Designing a minibinder against a lectin MOA-related protein

The surface that the binder covered was a helical face of the target, together with the strands and loops beside it. The target was a lectin MOA-related protein from Rhodobacterales, possibly a single domain of it, and the binder was an 83-residue helical miniprotein.

Target sequence: MAKQVTKPVLETTFRNQFDSTDPHMKALVLASDTTFEMPSKTLFDEAYGFAKDAMPHGDTFSKVDFFDCDDFSYIFKGLISKWYQENRPHDLPLAIGISWGLFPGFGNNEIHSMNWVIFDSGELHWIEPQFVNGKAMHEAMRASDTSRDKLNFVLI

Starting binder sequence: GKKYLKKLARLYKKLTGDEEENKMVDEVLENANETGYDQIAKALLQFYAQFKDDPEKMEQLKKMMRSFFRGALYLVKLDEAKN

The predicted pose of the binder on its target:
């Protein structure tokens, strides 16, 4: 059921998405492990439901207005990892992390942070973890967006 | 496992020197038990090792570390509220 991906394959996946024209970006994929579990979409949706309920949103809007996009990305990553640790006590880290870059429709042409996940299909998806101003957290978006904006960092 | 989290905390305190931020970091160190955060801390230390002589990257790193600890603190507080 769970499938694995190696660090070099992850790095190649990111370079293919963002680094076609900027060789400096391929040096910014920072992964500390060698092998990662790619979640199924179905199992990830359960973890996502947990994370959505626990994220700062709704009745904490005034507090959420003080959070940066990075804050949400770290919290979301942590909540997904917590759910998996509690419900799937396997030793492999998940293929889910944090990125910083220029993303179409986000960040007002400024560096913005979003989560990424690579599902067991091999597809890279972006997740906007913010619940601000009544907006719902966006579901995973396929990373086939043709934006030429640079990806600064990827953390796994 | 808090090996890299402890190292990152020492680096962050050295780079910022802010008393309020240091209290946040200490609370995270004492109460965090999320293993995925230790691996993120390792990656941030790798960022430091690679870019420590680049002032622009170091300013970015400080922001990334601040968000890391703020996020970790939120998770600590969430776990406390469940008890």
């Amino acid at each position: 059921m769970a499938k694995q991906v190696t660090k070099p394959v992850l790095e190649t996946t990111f370079r293919n998405q963002f680094d076609s024209t900027d060789p400096h970006m391929k040096a910014l994929v920072l992964a500390s492990d060698t092998t990662f579990e790619m979640p199924s979409k179905t199992l990830f949706d359960e973890a996502y439901g947990f994370a959505k309920d626990a994220m700062p949103h709704g009745d904490t809007f005034s507090k959420v207005d003080f959070f940066d996009c990075d804050d949400f990305s770290y919290i979301f990553k942590g909540l997904i990892s917590k759910w998996y640790q509690e419900n799937r006590p396997h030793d492999l880290p998940l293929a889910i992390g944090i990125s910083w870059g220029l993303f179409p429709g986000f960040g007002n042409n400024e560096i913005h942070s979003m989560n990424w996940v690579i599902f067991d299909s091999g597809e890279l998806h972006w997740i906007e973890p913010q619940f601000v101003n009544g907006k719902a957290m966006h579901e995973a978006m396929r990373a086939s967006d043709t934006s030429r904006d640079k990806l600064n960092f990827v953390l796994i | 496992g808090k090996k890299y989290l402890k190292k990152l905390a020492r680096l962050y305190k050295k780079l910022t020197g802010d008393e309020e931020e240091n209290k946040m970091v200490d609370e995270v160190l004492e109460n965090a038990n999320e293993t995925g955060y230790d691996q993120i801390a390792k990656a941030l230390l790798q960022f430091y090792a690679q870019f420590k002589d680049d002032p622009e990257k170091m300013e970015q790193l400080k922001k990334m570390m601040r968000s890391f600890f703020r996020g970790a603190l939120y998770l600590v507080k969430l776990d406390e509220a469940k008890n």

Every structure and every effect on binding described here came from computation, not experiment. Each round made one or two swaps in the parent sequence, the best design up to that point, and a swap was carried forward only if the variant was predicted to bind better. All swaps were in the binder.

Round 1 tried Q60K in helix 4, where the glutamine rested on target F153. With this swap, the complex was predicted to be about as stable as before. The lysine only grazed target W100 and F153, which suggested that the original contact contributed little.

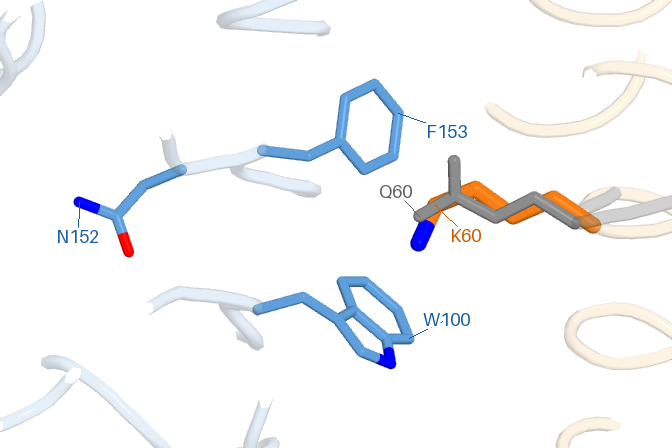
Q60K beside target W100, N152 and F153, with the old side chain gray, the new one orange and target residues blue. These views use one predicted model apiece and draw its polar contacts as dashes; the text goes by what most predictions agree on, which may be fewer bonds.

Round 2 tried L75Y in helix 4, where the leucine lay against target G78 and L79. With L75Y in place, predicted binding fell sharply. The variant could not be placed reliably on the target. A rigid ring with a polar tip may have been too much for a spot so close to the target helix.

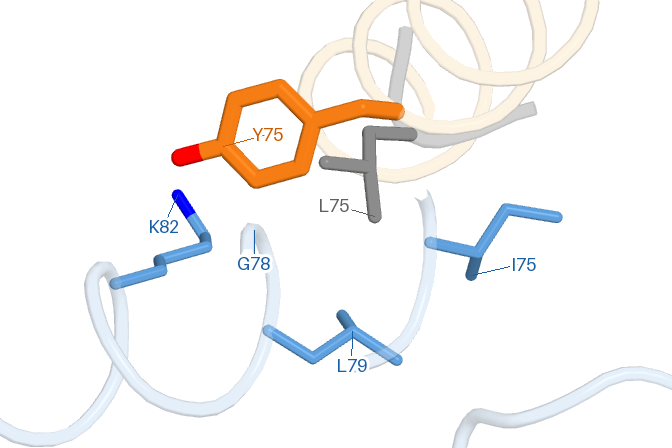
L75Y with target I75, G78, L79 and K82.

Round 3 tried K63F in helix 4, where the lysine just brushed target D70. The prediction for K63F was flat. The phenylalanine made no consistent contact with the target, so its hydrophobic surface probably had nothing to bury against.

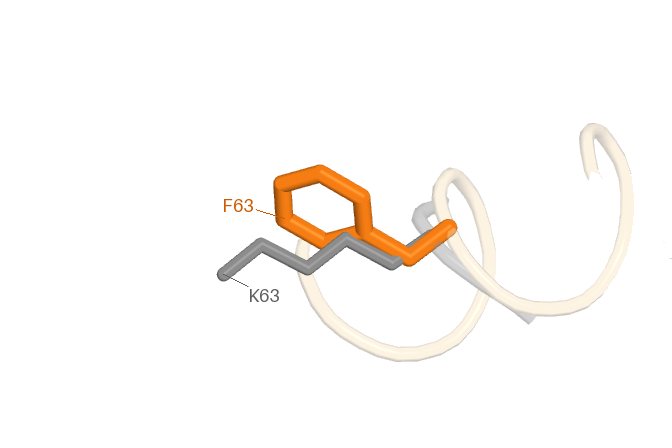
K63F, with no target residue near enough to be drawn.

Round 4 tried D79T in helix 4, where the aspartate formed a salt bridge with target K82. Following D79T, modelled binding was essentially unchanged. The threonine hardly reached K82, while binder E34 came to rest against that lysine. The bridge seemed dispensable, as exposed ion pairs often are when water competes for both charges.

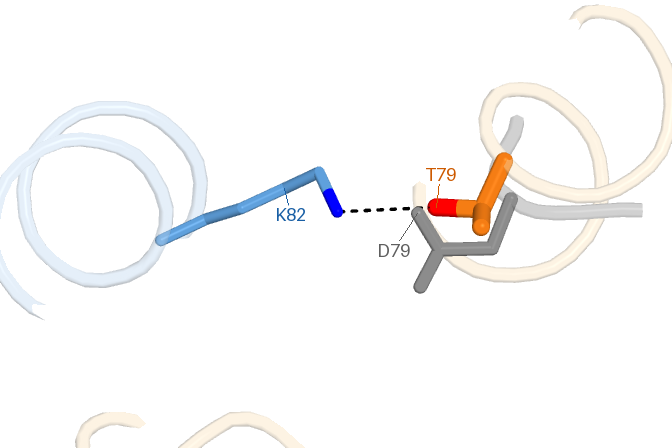
D79T with target K82.

Round 5 combined L75K and L78F in helix 4. Binder L75 sat on target G78 and L79, and binder L78 lightly touched target A54 and L79. Modelled with the target, the variant appeared to be a far weaker binder. It had no dependable bound arrangement. A charge on a nonpolar patch was a plausible cause, but the two swaps could not be separated.

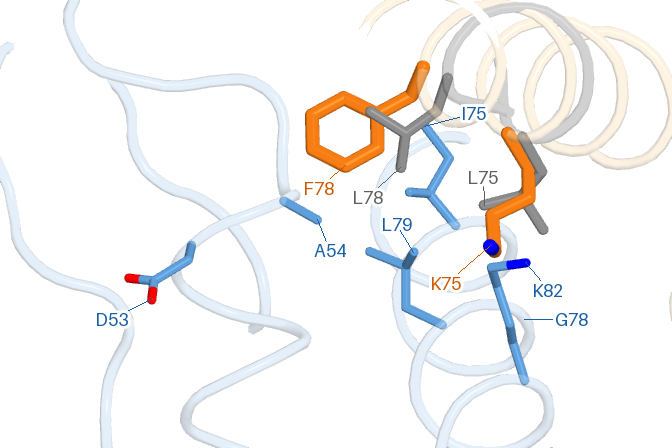
L75K and L78F laid onto the earlier design's pose, with target A54, I75, G78, L79 and K82.

Round 6 tried T35G in helix 3, where the threonine skimmed target Q85. The complex carrying T35G was expected to be about as stable as before. Glycine skimmed Q85 too, so the threonine side chain was probably doing little for the interface.

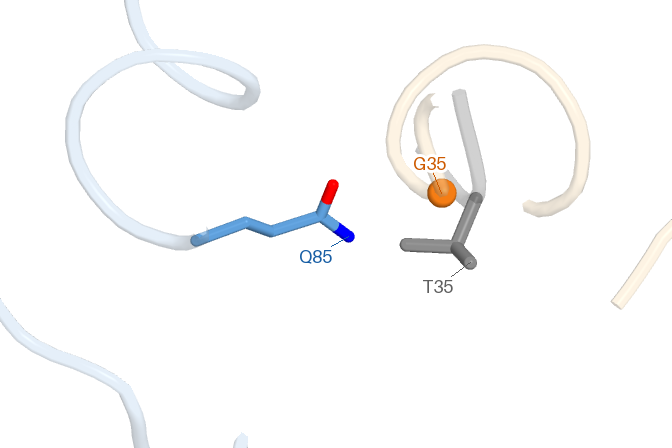
T35G with target Q85.

Round 7 tried G36F in helix 3, where the glycine had no regular contact with the target. With G36F in place, predicted binding rose greatly, and the variant became the parent sequence. The ring lay across target G78, S81 and K82. Elsewhere, binder E34 gained a salt bridge to target K82, though it also neared the like-charged target E86, and binder Q60 hydrogen-bonded to target N152. A glycine on a helix face leaves a shallow hollow, and the ring probably filled the one at target G78.

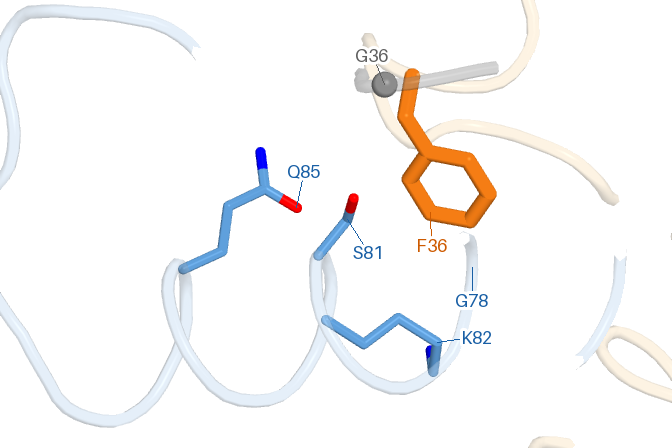
G36F with target G78, S81, K82 and Q85.

Round 8 tried I40P in helix 3, where the isoleucine nestled against target Y74, K77 and L155. Here the prediction was that binding went down. Proline kept only a faint touch on L155, and binder E34 lost its salt bridge. The smaller residue probably left the site underfilled, and its lack of a backbone NH may have disturbed the helix.

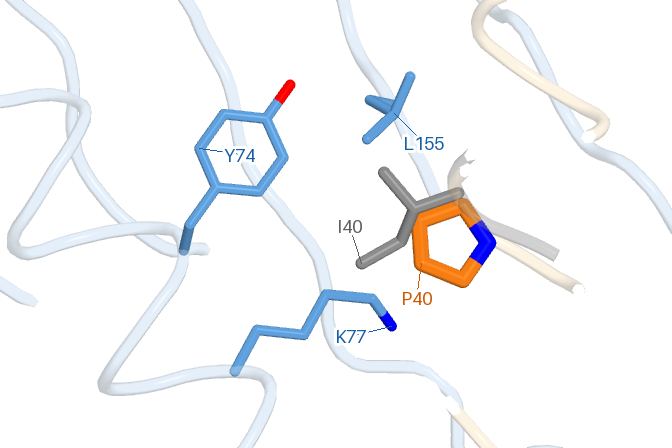
I40P with target Y74, K77 and L155.

Round 9 tried Y74W in helix 4. This binder tyrosine hydrogen-bonded to the backbone of target A54 and lay against target P56, F67 and I75. Following Y74W, modelled binding was impaired. Tryptophan kept P56 and I75 but lost F67 and the hydrogen bond. A larger ring apparently could not replace the tyrosine's shape and well-placed hydroxyl.

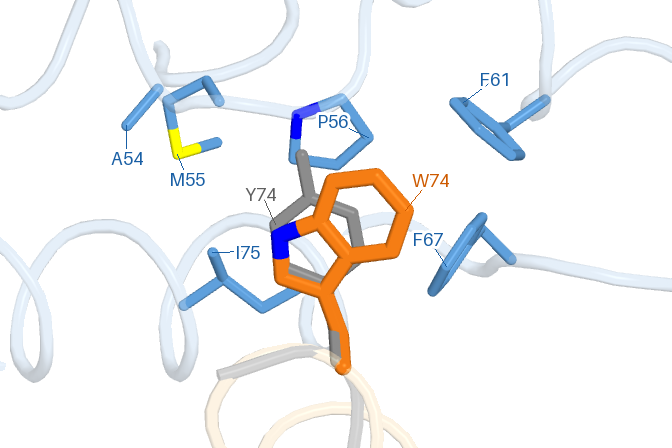
Y74W with target A54, P56, F67 and I75.

Round 10 tried Y74N, removing the same tyrosine from its place among target A54, P56, F67 and I75. In the model, this variant appeared to be a much weaker binder. Asparagine touched target F61 and I75 and lost the other partners. Both replacements had given up the hydrogen bond, so the larger drop here probably reflected losing the ring as well.

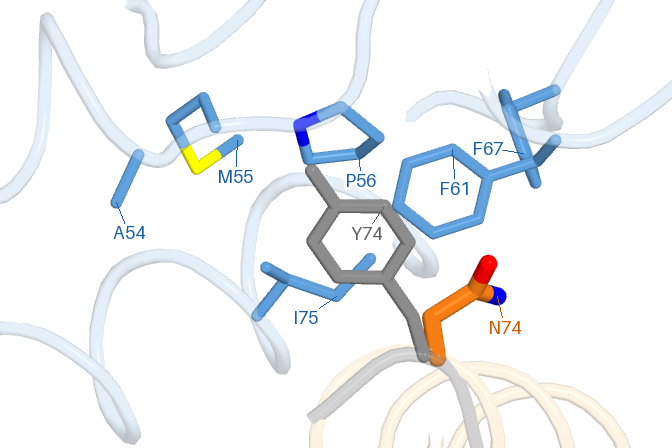
Y74N with target A54, P56, F61, F67 and I75.

Round 11 tried E34N in the loop before helix 3, where the glutamate paired with target K82 and sat near target E86. With this swap, the complex was predicted to be about as stable as before. Asparagine made only glancing contact with target G78, S81, K82 and Q85. Losing an attraction and a repulsion together may have roughly cancelled out.

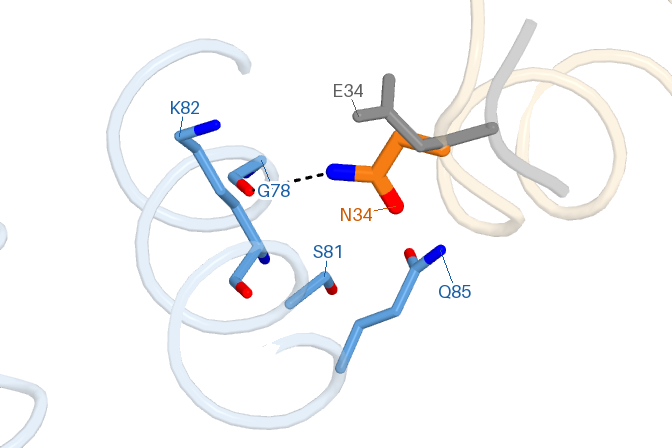
E34N with target G78, S81, K82 and Q85.

Round 12 tried G71A in helix 4, where the glycine scarcely touched target D71 and I75. With G71A in place, predicted binding rose, and the swap joined the parent sequence. The new methyl group settled against target Y74 and I75. It probably filled a small gap, and alanine's greater preference for helices may also have helped.

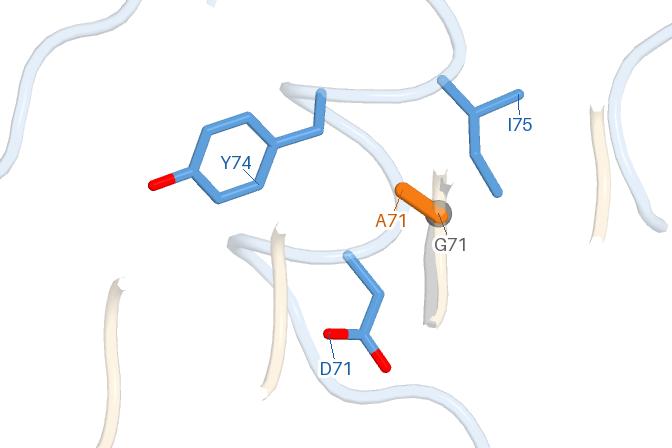
G71A with target D71, Y74 and I75.

Round 13 tried I40F, again replacing the isoleucine that met target Y74, K77 and L155. The prediction for I40F was a steep drop in binding. The ring retained only K77, and binder Q39, A43 and L44 lost contacts with target S32, L30 and L155, respectively. Phenylalanine seemed to prop helix 3 away from the target. Together with the proline result, this suggested a site closely matched to isoleucine.

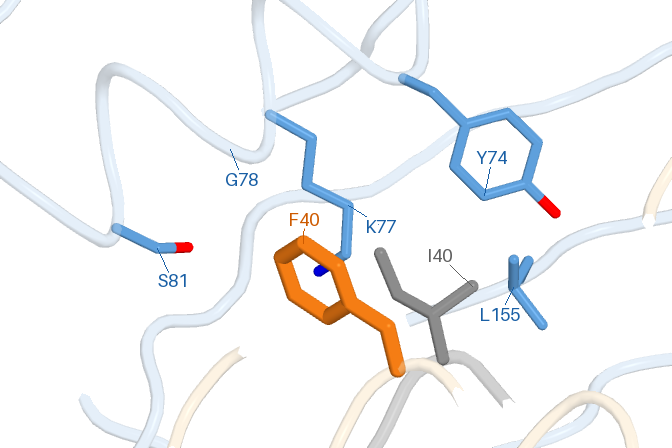
I40F with target Y74, K77, G78, S81 and L155.

Round 14 tried E34V. In the current parent sequence, this loop glutamate formed a salt bridge with target K82, hydrogen-bonded to target Q85 and remained near target E86. Following E34V, modelled binding was impaired. Valine simply leaned on Q85, while binder F36 lost target K82 and binder I40 and A43 lost target L155. Since asparagine had been tolerated in an earlier parent, a branched, nonpolar residue in this polar setting seemed a likelier cause than the missing charge.

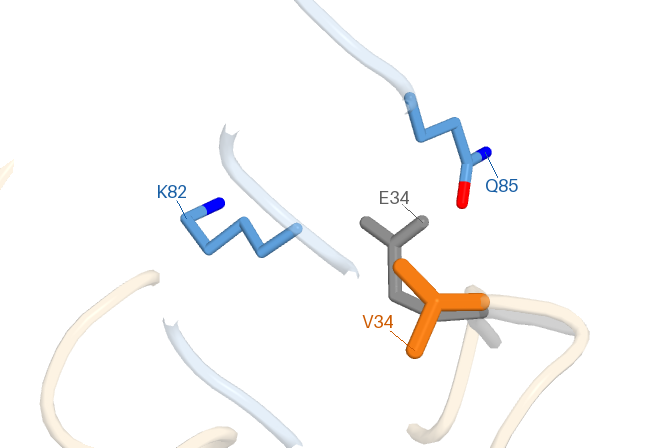
E34V with target K82 and Q85.

Round 15 tried S67Y in helix 4, where the serine hydrogen-bonded to target D70 and D71 and sat against target Y74. Modelled in the complex, the variant appeared to be a weaker binder. Tyrosine still touched those residues and reached target D68, but it traded the original hydrogen bonds for a bond to D68. A short hydroxyl side chain probably fitted this acidic spot better, despite the tyrosine's longer reach.

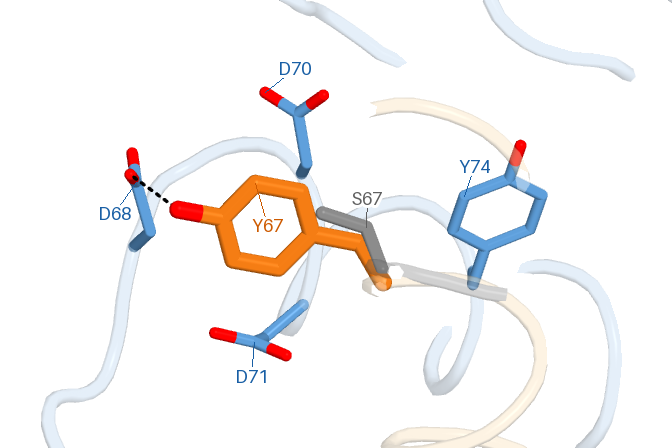
S67Y with target D68, D70, D71 and Y74.

Round 16 combined L29V in helix 2 with A43I in helix 3. Binder L29 had no lasting target contact, and binder A43 rested on target L30 and L155. With both swaps, the complex was predicted to be more stable, and both entered the parent sequence. The valine stayed out of the interface, while the isoleucine kept the alanine's partners and added target A31 and S32. Fuller coverage of this largely nonpolar patch was a reasonable explanation, but neither swap was tested alone.

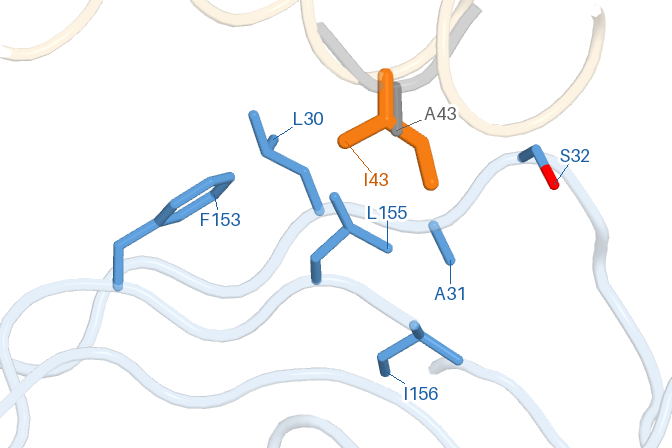
A43I with target L30, A31, S32 and L155.

Round 17 combined A71Y and D79Q in helix 4. The alanine was tucked against target Y74 and I75, and the aspartate paired with target K82. With both in place, predicted binding fell sharply. No trustworthy model of the complex emerged. Tyrosine may have overfilled a gap suited to a methyl group, especially as D79T had been tolerated, but the pair did not establish this.

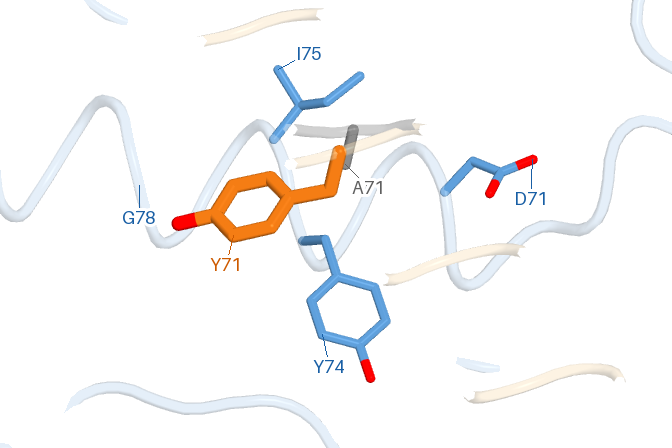
A71Y with target D71, Y74, I75 and G78.

Round 18 tried Q39N in helix 3, where the glutamine touched target S32. The prediction for Q39N was flat. The shorter amide still reached S32, so side-chain length seemed to matter little here.

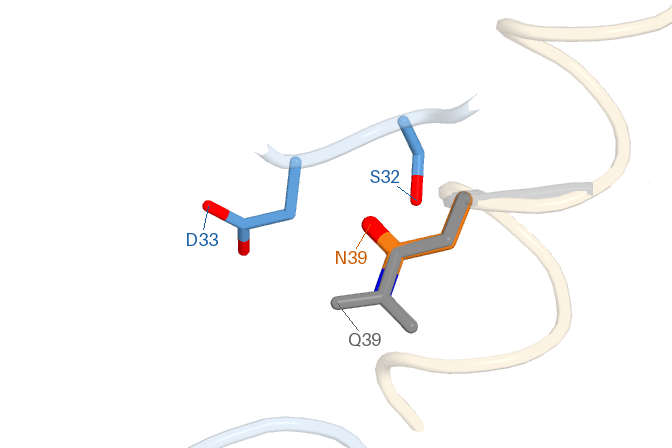
Q39N with target S32 and D33.

The best design overall was the parent sequence from round 16, carrying L29V, G36F, A43I and G71A. It was predicted to bind far better than the starting design, and its interface was modelled with confidence.

Final binder sequence: GKKYLKKLARLYKKLTGDEEENKMVDEVVENANETFYDQIAKILLQFYAQFKDDPEKMEQLKKMMRSFFRAALYLVKLDEAKN

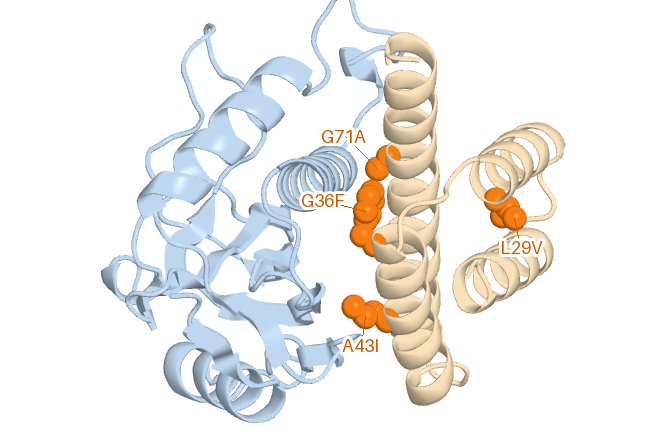
The final complex, with the target pale blue, the binder pale orange and side chains that differ from the start shown as orange spheres.

For this target, the predictions favored side chains sized to the surface beneath them. Along the target helix, that meant phenylalanine at binder position 36 over target G78, isoleucine at 40 against target Y74, K77 and L155, alanine at 71 against target Y74 and I75, and leucine at 75 beside target L79. Isoleucine at binder position 43 covered the patch around target L30, although its support came from a paired swap. Binder F47, F51, M64 and F68 supplied further nonpolar contacts but were never varied.

Among the polar contacts, the predictions favored tyrosine at binder position 74, reaching the backbone of target A54, and serine at 67 beside target D70 and D71. Binder position 34 did best with a polar residue, though neither salt bridge to target K82 seemed essential alone, and binder positions 35, 39, 60 and 63 tolerated the swaps tried. The predictions argued against proline or phenylalanine at binder position 40, valine at 34, tryptophan or asparagine at 74, and tyrosine at 67 or 75. On the less certain evidence of paired swaps, they also discouraged a large ring at 71 and a charge at 75.